# Shaping a minibinder against an Arthrobacter acetyltransferase

The target is an acetyltransferase from an unclassified Arthrobacter, and the sequence shown may be one domain of the protein. Its binding site is a mostly helical surface, against which a 65-residue minibinder lays four strands. Every structure and outcome described here comes from computational prediction, and none has been measured.

Target sequence: MTTISESIPPTAEALTLYAAVGWTAYTRDPARLERSLAGSHLVLTARDDAGTLLGLARTVSDGESICYLQDILVAPAARRSGIGRALLQDIRHRYQQCMFLALTTDAEGTPDATGSHPFYASMGFRRHADLGLAAFGLRP

Starting binder sequence: MSIEEIIKFVAPFFKDKPGYIVYYFDDGSILMIAWYPSGDEYVLTIIFFDKNDDADIFIFRFRRN

Target residues are always identified as such, and all others belong to the binder. At the start, I47, I57 and I59 cover a patch formed by target L15, T16, A19 and A20, while M32 and F49 lie against target T27 and R28. Y20 forms a hydrogen bond with target E34, T45 forms another with target T16, and D53 makes a salt bridge with target R28.

Each step makes substitutions in the best design so far and is judged against it. Only improvements are carried forward.

## 1. What does I47T + D53G do?

The variant is predicted to bind much more weakly. On strand 3, I47 rests against target L15, A19 and T27, whereas the smaller threonine only grazes that alanine. On strand 4, glycine removes the salt bridge to target R28. Both losses plausibly matter, but their shares cannot be separated.

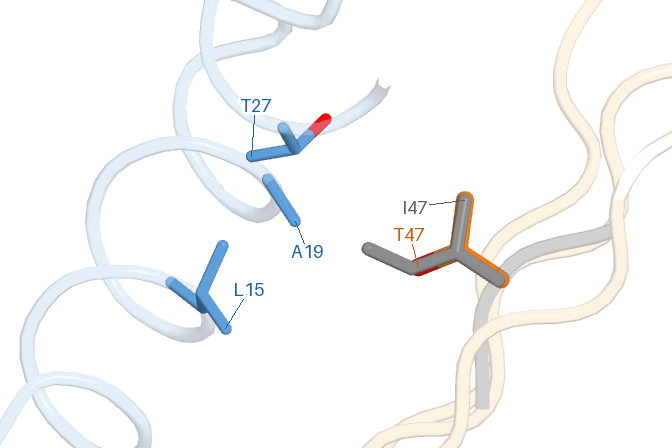
I47T is shown with the old side chain in gray, the new one in orange, and target L15, A19 and T27 in blue. Throughout, dashed lines are the polar contacts of just the one model drawn; the text goes by what most predictions agree on, which may be fewer bonds.

## 2. How does I47Y + D53E fare?

It scores below the starting design. Tyrosine hydrogen-bonds to target T27 but leaves target L15 and A19. E53 keeps the negative charge yet finds no lasting partner, and M32 trades its original contacts for target L15. The larger ring may disturb the fit of its neighbors.

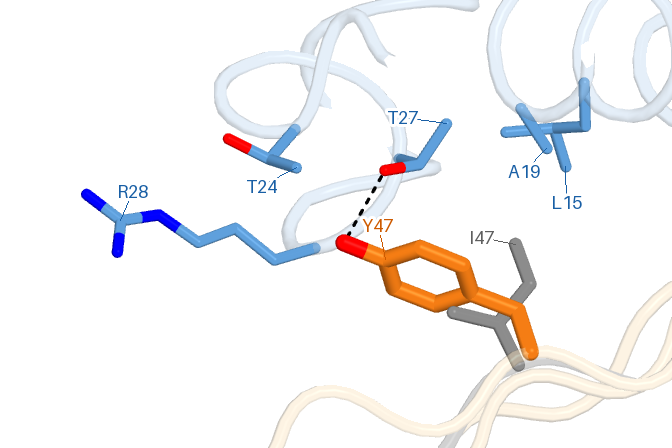
I47Y is shown with target L15, A19, T24, T27 and R28.

## 3. What follows from A34K + I47M?

The calculation strongly disfavors this pair. Beforehand, A34 on strand 2 sits against target A12, and I47 covers the central patch. The variant cannot be placed reliably on the target, so its contacts are unknown. A long, charged lysine may be hard to accommodate where alanine sat.

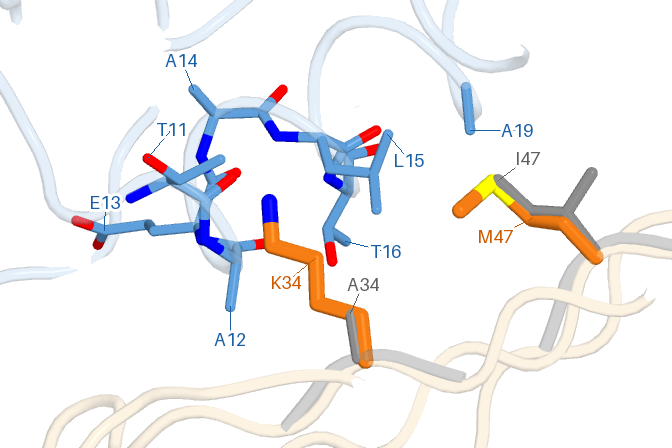
A34K + I47M is laid onto the earlier design's pose, near target A12, L15, T16 and A19.

## 4. What is the effect of K8E + F49I + A55Q?

This variant is predicted to bind more tightly and becomes the best design so far. On strand 4, A55 touches only target T24. Glutamine keeps that contact and adds hydrogen bonds to target T27 and the backbone of target A19, a good use of an amide that can both donate and accept.

On strand 3, I49 retains phenylalanine's contacts with target T24, T27 and R28. Nearby, D53 gains a hydrogen bond to target T24 and I30 reaches target R28. Position 8, in the helix, has no steady contact in either form. The new hydrogen bonds are a likely explanation, though no substitution is tested alone.

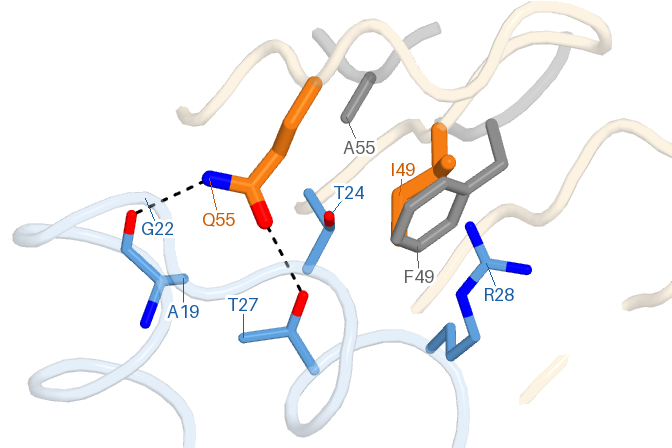
F49I + A55Q is shown with target A19, G22, T24, T27 and R28.

## 5. What happens with W35Y + S38L?

Predicted binding is about the same, and the pair is not kept. On strand 2, leucine settles against target loop residues G51 and T52, which serine only brushes. Either ring at position 35 makes just a glancing contact with target A12. Added contact does not always bring a gain.

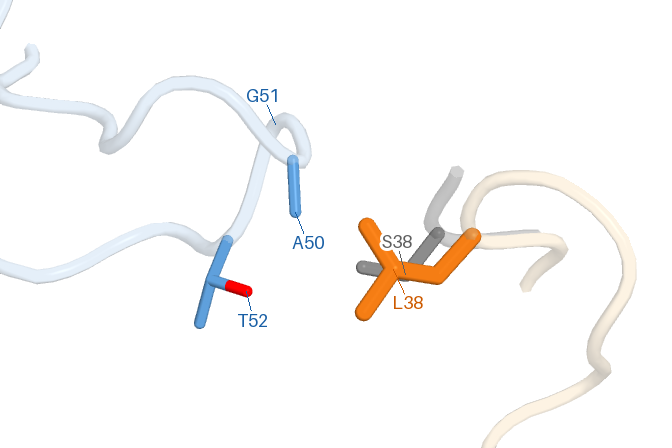
S38L is shown beside target A50, G51 and T52.

## 6. How does M32T + S38L compare?

The modelled interface improves, and both substitutions are carried forward. On strand 2, M32 spans target T27, R28 and P30, while threonine touches only the proline. L38 meets target G51 and Y20 gains target L15, although I57 loses target A20.

Since S38L brings no gain alongside W35Y, a shorter, less flexible residue at position 32 may be what helps. The two substitutions could also act together.

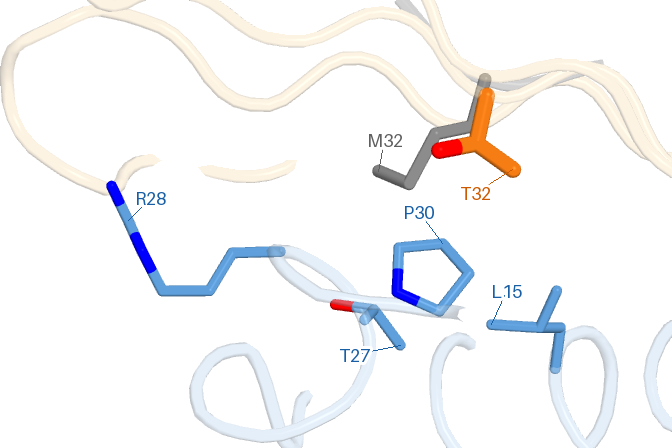
M32T is shown with target L15, T27, R28 and P30.

## 7. What does Y24K + I47M + I49W do?

These substitutions are expected to reduce affinity. M47 exchanges target L15 for target T27, and W49 keeps only target R28 of isoleucine's partners. K24, on strand 1, loses tyrosine's faint contacts. The hydrogen bonds from D53 to target T24 and from Q55 to the backbone of target A19 also disappear, suggesting that reshaping strand 3 unsettles its polar neighbors.

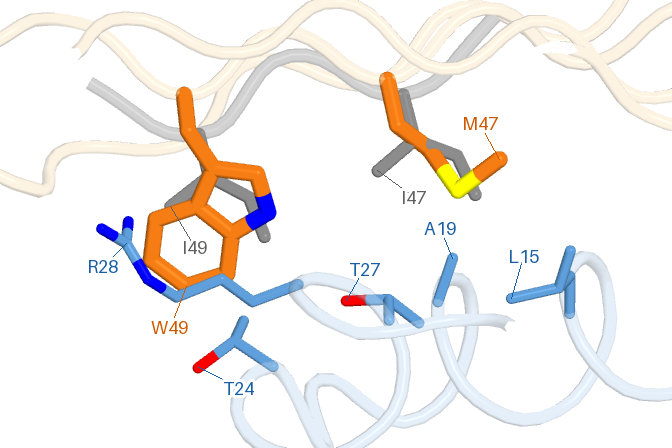
I49W + I47M is shown with target L15, A19, T24, T27 and R28.

## 8. How does Y20R + L38V + I49R fare?

It scores far below the best design so far, and no reliable binding arrangement emerges. Before the change, Y20 on strand 1 lies against target T11, L15 and P30, L38 meets target G51, and I49 touches target R28. The arginines may put charge on a largely nonpolar surface and beside another positive group, but there are no new contacts to confirm this.

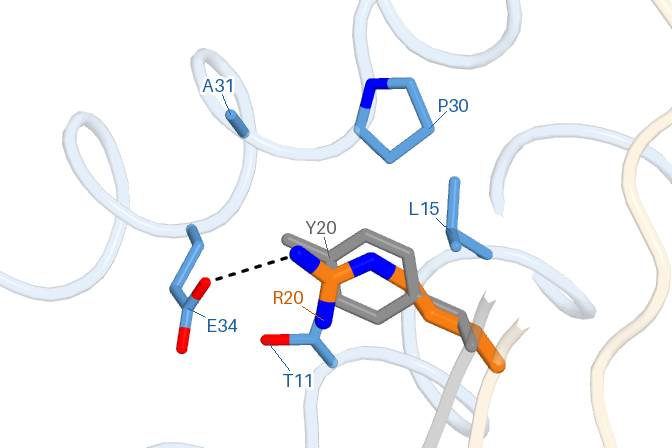
Y20R is shown with target T11, L15, P30, A31 and E34.

## 9. What follows from I30R + F62L?

The modelled interface deteriorates. I30, on strand 2, rests against target R28, and arginine here brings two positive charges close together. I47 also slips off target L15 and A19, and I49 off target T24. Position 62, on strand 4, has no steady contact before or after, so repulsion is the likelier cause.

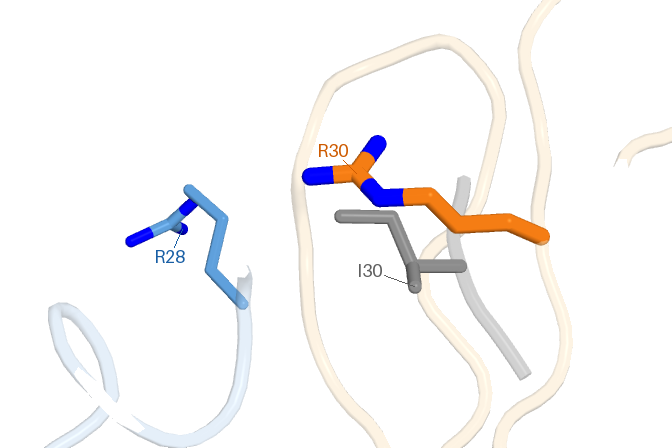
I30R is shown beside target R28.

## 10. What happens with I30R + W35Y?

Binding is predicted to be weaker. R30 again sits near target R28, and I47 and I49 lose the same contacts as in step 9. Position 35 still only skims target A12. Seeing the same pattern with a different companion substitution strengthens the case for charge repulsion.

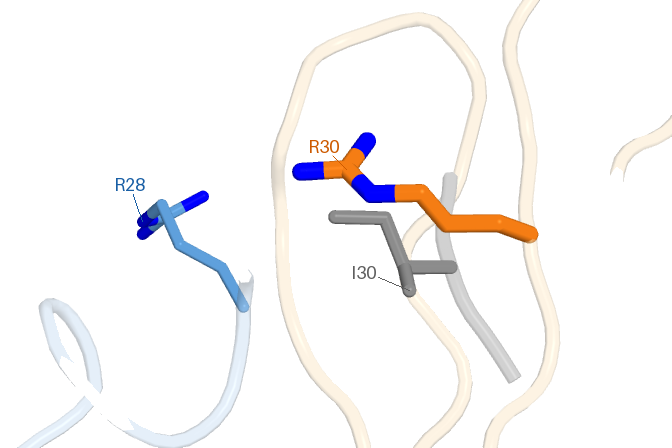
I30R is drawn with target R28.

## 11. What is the effect of F9E + A11F + Y24K?

The variant scores about level with the best design so far and is set aside. Helix positions 9 and 11 make no lasting target contact in either design. Lysine gives up only tyrosine's marginal contacts with target R28, D29 and P30. This suggests that the decline in step 7 comes mainly from the strand 3 substitutions.

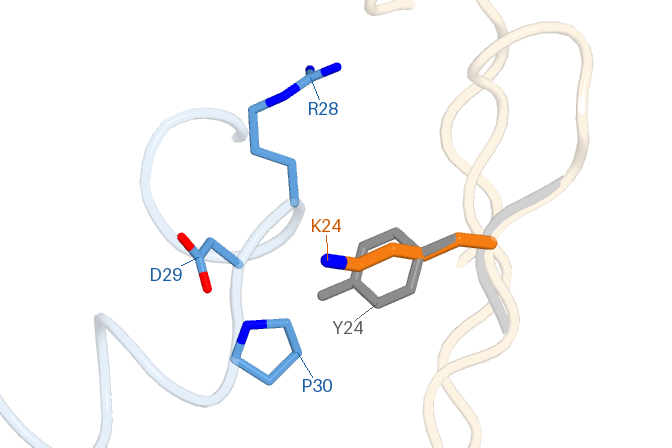
Y24K is shown with target R28, D29 and P30.

## 12. How does G19P + Y20W + D53E compare?

The calculation disfavors it. Tryptophan keeps tyrosine's packing and adds target A31, but loses the hydrogen bond to target E34. E53 preserves the salt bridge to target R28 without aspartate's hydrogen bond to target T24. P19, like glycine, hardly meets target A12, while neighboring P18 leaves target P10. Any of these losses could contribute.

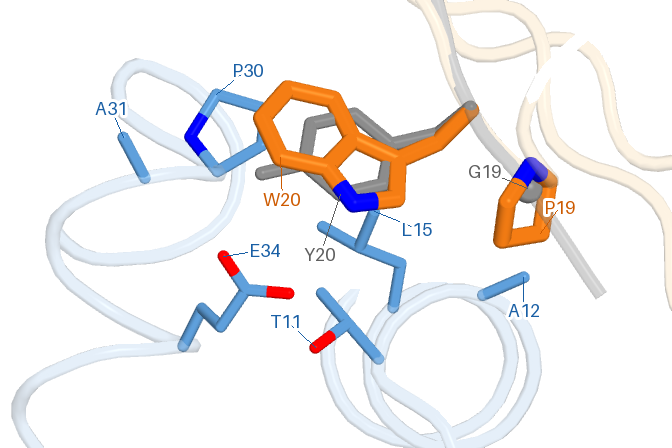
Y20W + G19P is shown with target T11, A12, L15, P30, A31 and E34.

## 13. What does Y24Q + T45Y do?

The pair is expected to reduce affinity. On strand 3, tyrosine still touches target T16 but lacks threonine's hydrogen bond, probably because its hydroxyl sits much farther from the backbone. I47 loses target L15, and I59 loses target T16. Q24 sheds only slight contacts, making position 45 the more likely source.

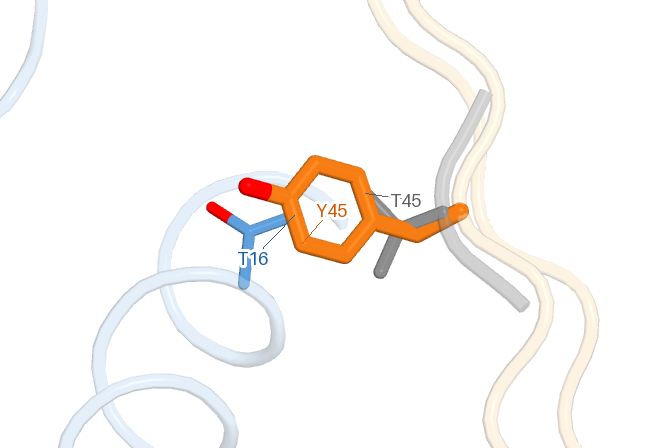
T45Y is shown beside target T16.

## 14. What follows from G19R + Y24R + I47W?

The modelled interface deteriorates sharply. Yet W47 keeps target L15 and A19 and adds target T27, R24 gains a hydrogen bond to the backbone of target R28, and R19 stays marginal to target A12. Only I59's contact with target T16 is lost. The contacts do not explain so large a drop, though crowding or the added positive charge might.

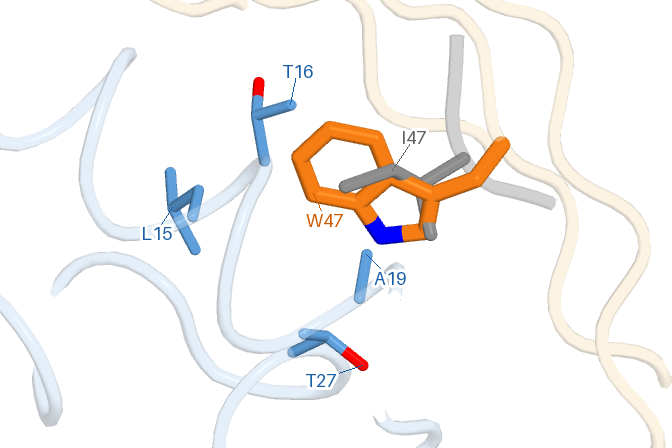
I47W is shown with target L15, T16, A19 and T27.

## 15. How does A34G + W35L fare?

This variant is predicted to bind more weakly. Glycine removes the methyl group that rests on target A12, while position 35 remains at the fringe of that same residue. The lost packing may matter, and both substitutions could also make strand 2 less stable.

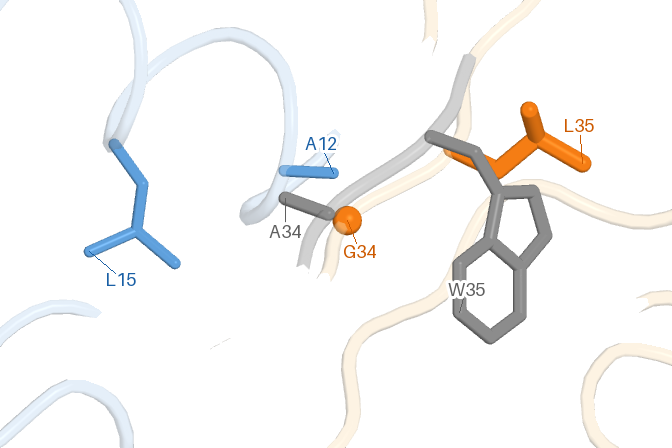
A34G + W35L is shown with target A12 and L15.

## 16. What happens with P18W + T45H + I57W?

It scores below the best design so far. In the loop, W18 extends proline's contact with target P10 to target T11 and A12. H45 keeps a hydrogen bond to target T16, and W57 on strand 4 adds target A20 to target A19. I59 loses target T16, but the contacts offer no clear explanation, since the larger residues reach more of the surface.

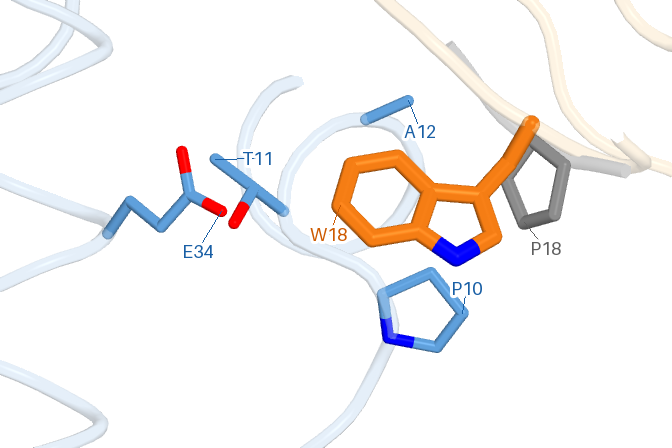
P18W is shown with target P10, T11, A12 and E34.

## 17. What is the effect of Y20F + I30E + I57M?

Expected affinity is essentially unchanged, so none of these is kept. F20 retains the ring's packing but cannot hydrogen-bond to target E34. E30 adds a salt bridge to target R28. M57 spreads from target A19 onto target T16 and A20, while I59 loses target T16. Gains and losses may cancel, or each may be small.

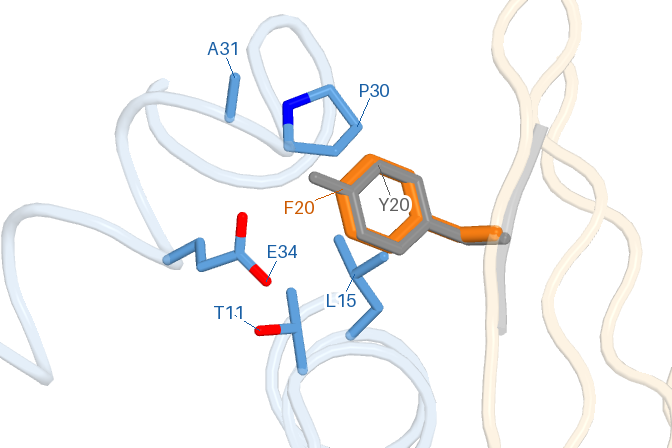
Y20F is shown with target T11, L15, P30, A31 and E34.

## 18. How does T32F + D53F compare?

The pair is strongly disfavored by the calculation. F32 reaches beyond target P30 to target T27 and R28, as methionine does in the starting design. F53 lies against target R28 but forfeits both the salt bridge and the hydrogen bond to target T24. I47, I49 and I59 also lose packing. Added bulk appears to be a poor replacement for these polar interactions.

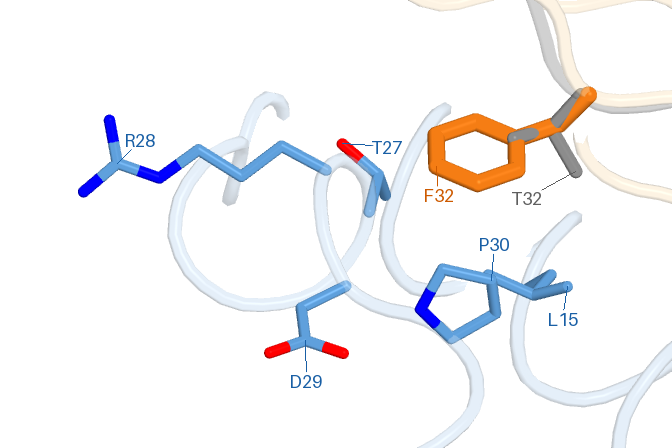
T32F is shown with target L15, T27, R28, D29 and P30.

## 19. What does A34V + L38M + I57Y do?

The calculation shows no clear preference, and the best design so far stands. Each residue keeps its predecessor's contact and adds another: V34 with target L15, M38 with target T52, and Y57 with target A20. These positions seem to tolerate extra reach without an evident benefit.

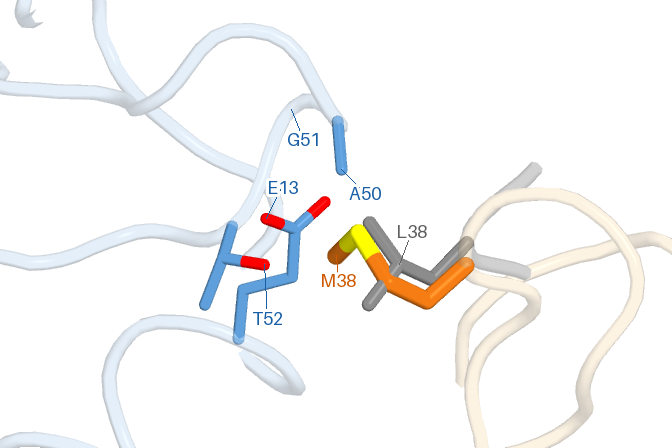
L38M is shown with target E13, A50, G51 and T52.

## The resulting design

The overall best is the design from step 6, which carries K8E + M32T + S38L + F49I + A55Q. It is predicted to bind much more tightly than the start, and its interface is modelled with confidence.

Final binder sequence: MSIEEIIEFVAPFFKDKPGYIVYYFDDGSILTIAWYPLGDEYVLTIIFIDKNDDQDIFIFRFRRN

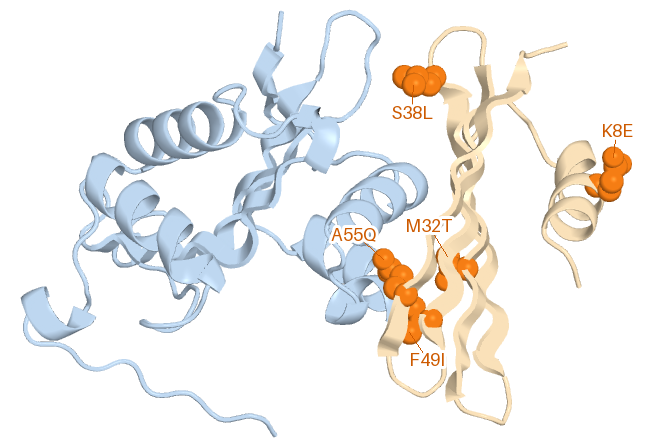
The whole final complex shows the target in pale blue, the binder in pale orange, and the side chains that differ from the start as orange spheres.

## What this target wants from a binder

The predictions favor medium-sized, branched nonpolar residues at the center: I47 against target L15 and A19, I49 against target T24, T27 and R28, and I57 and I59 over target A19 and T16. Compact residues suit strand 2, with T32 on target P30 and alanine, or perhaps valine, at position 34 on target A12. Position 20 favors tyrosine and appears to accept phenylalanine against target T11, L15 and P30. P18, V22, Y36 and L38 complete the packing.

The favored polar contacts are T45 with target T16, Q55 with target T27 and the backbone of target A19, and D53 with target T24 and R28. Near that arginine, position 30 appears to accept isoleucine or glutamate.

The predictions argue against positive charge at position 30, large rings at positions 32, 45, 47 and 49, and glycine or lysine at position 34. Every variant that replaces I47 or D53 scores lower. Because the substitutions come in groups, these preferences remain inferences, but together they favor close fit and well-placed polar groups over simply covering more of the target.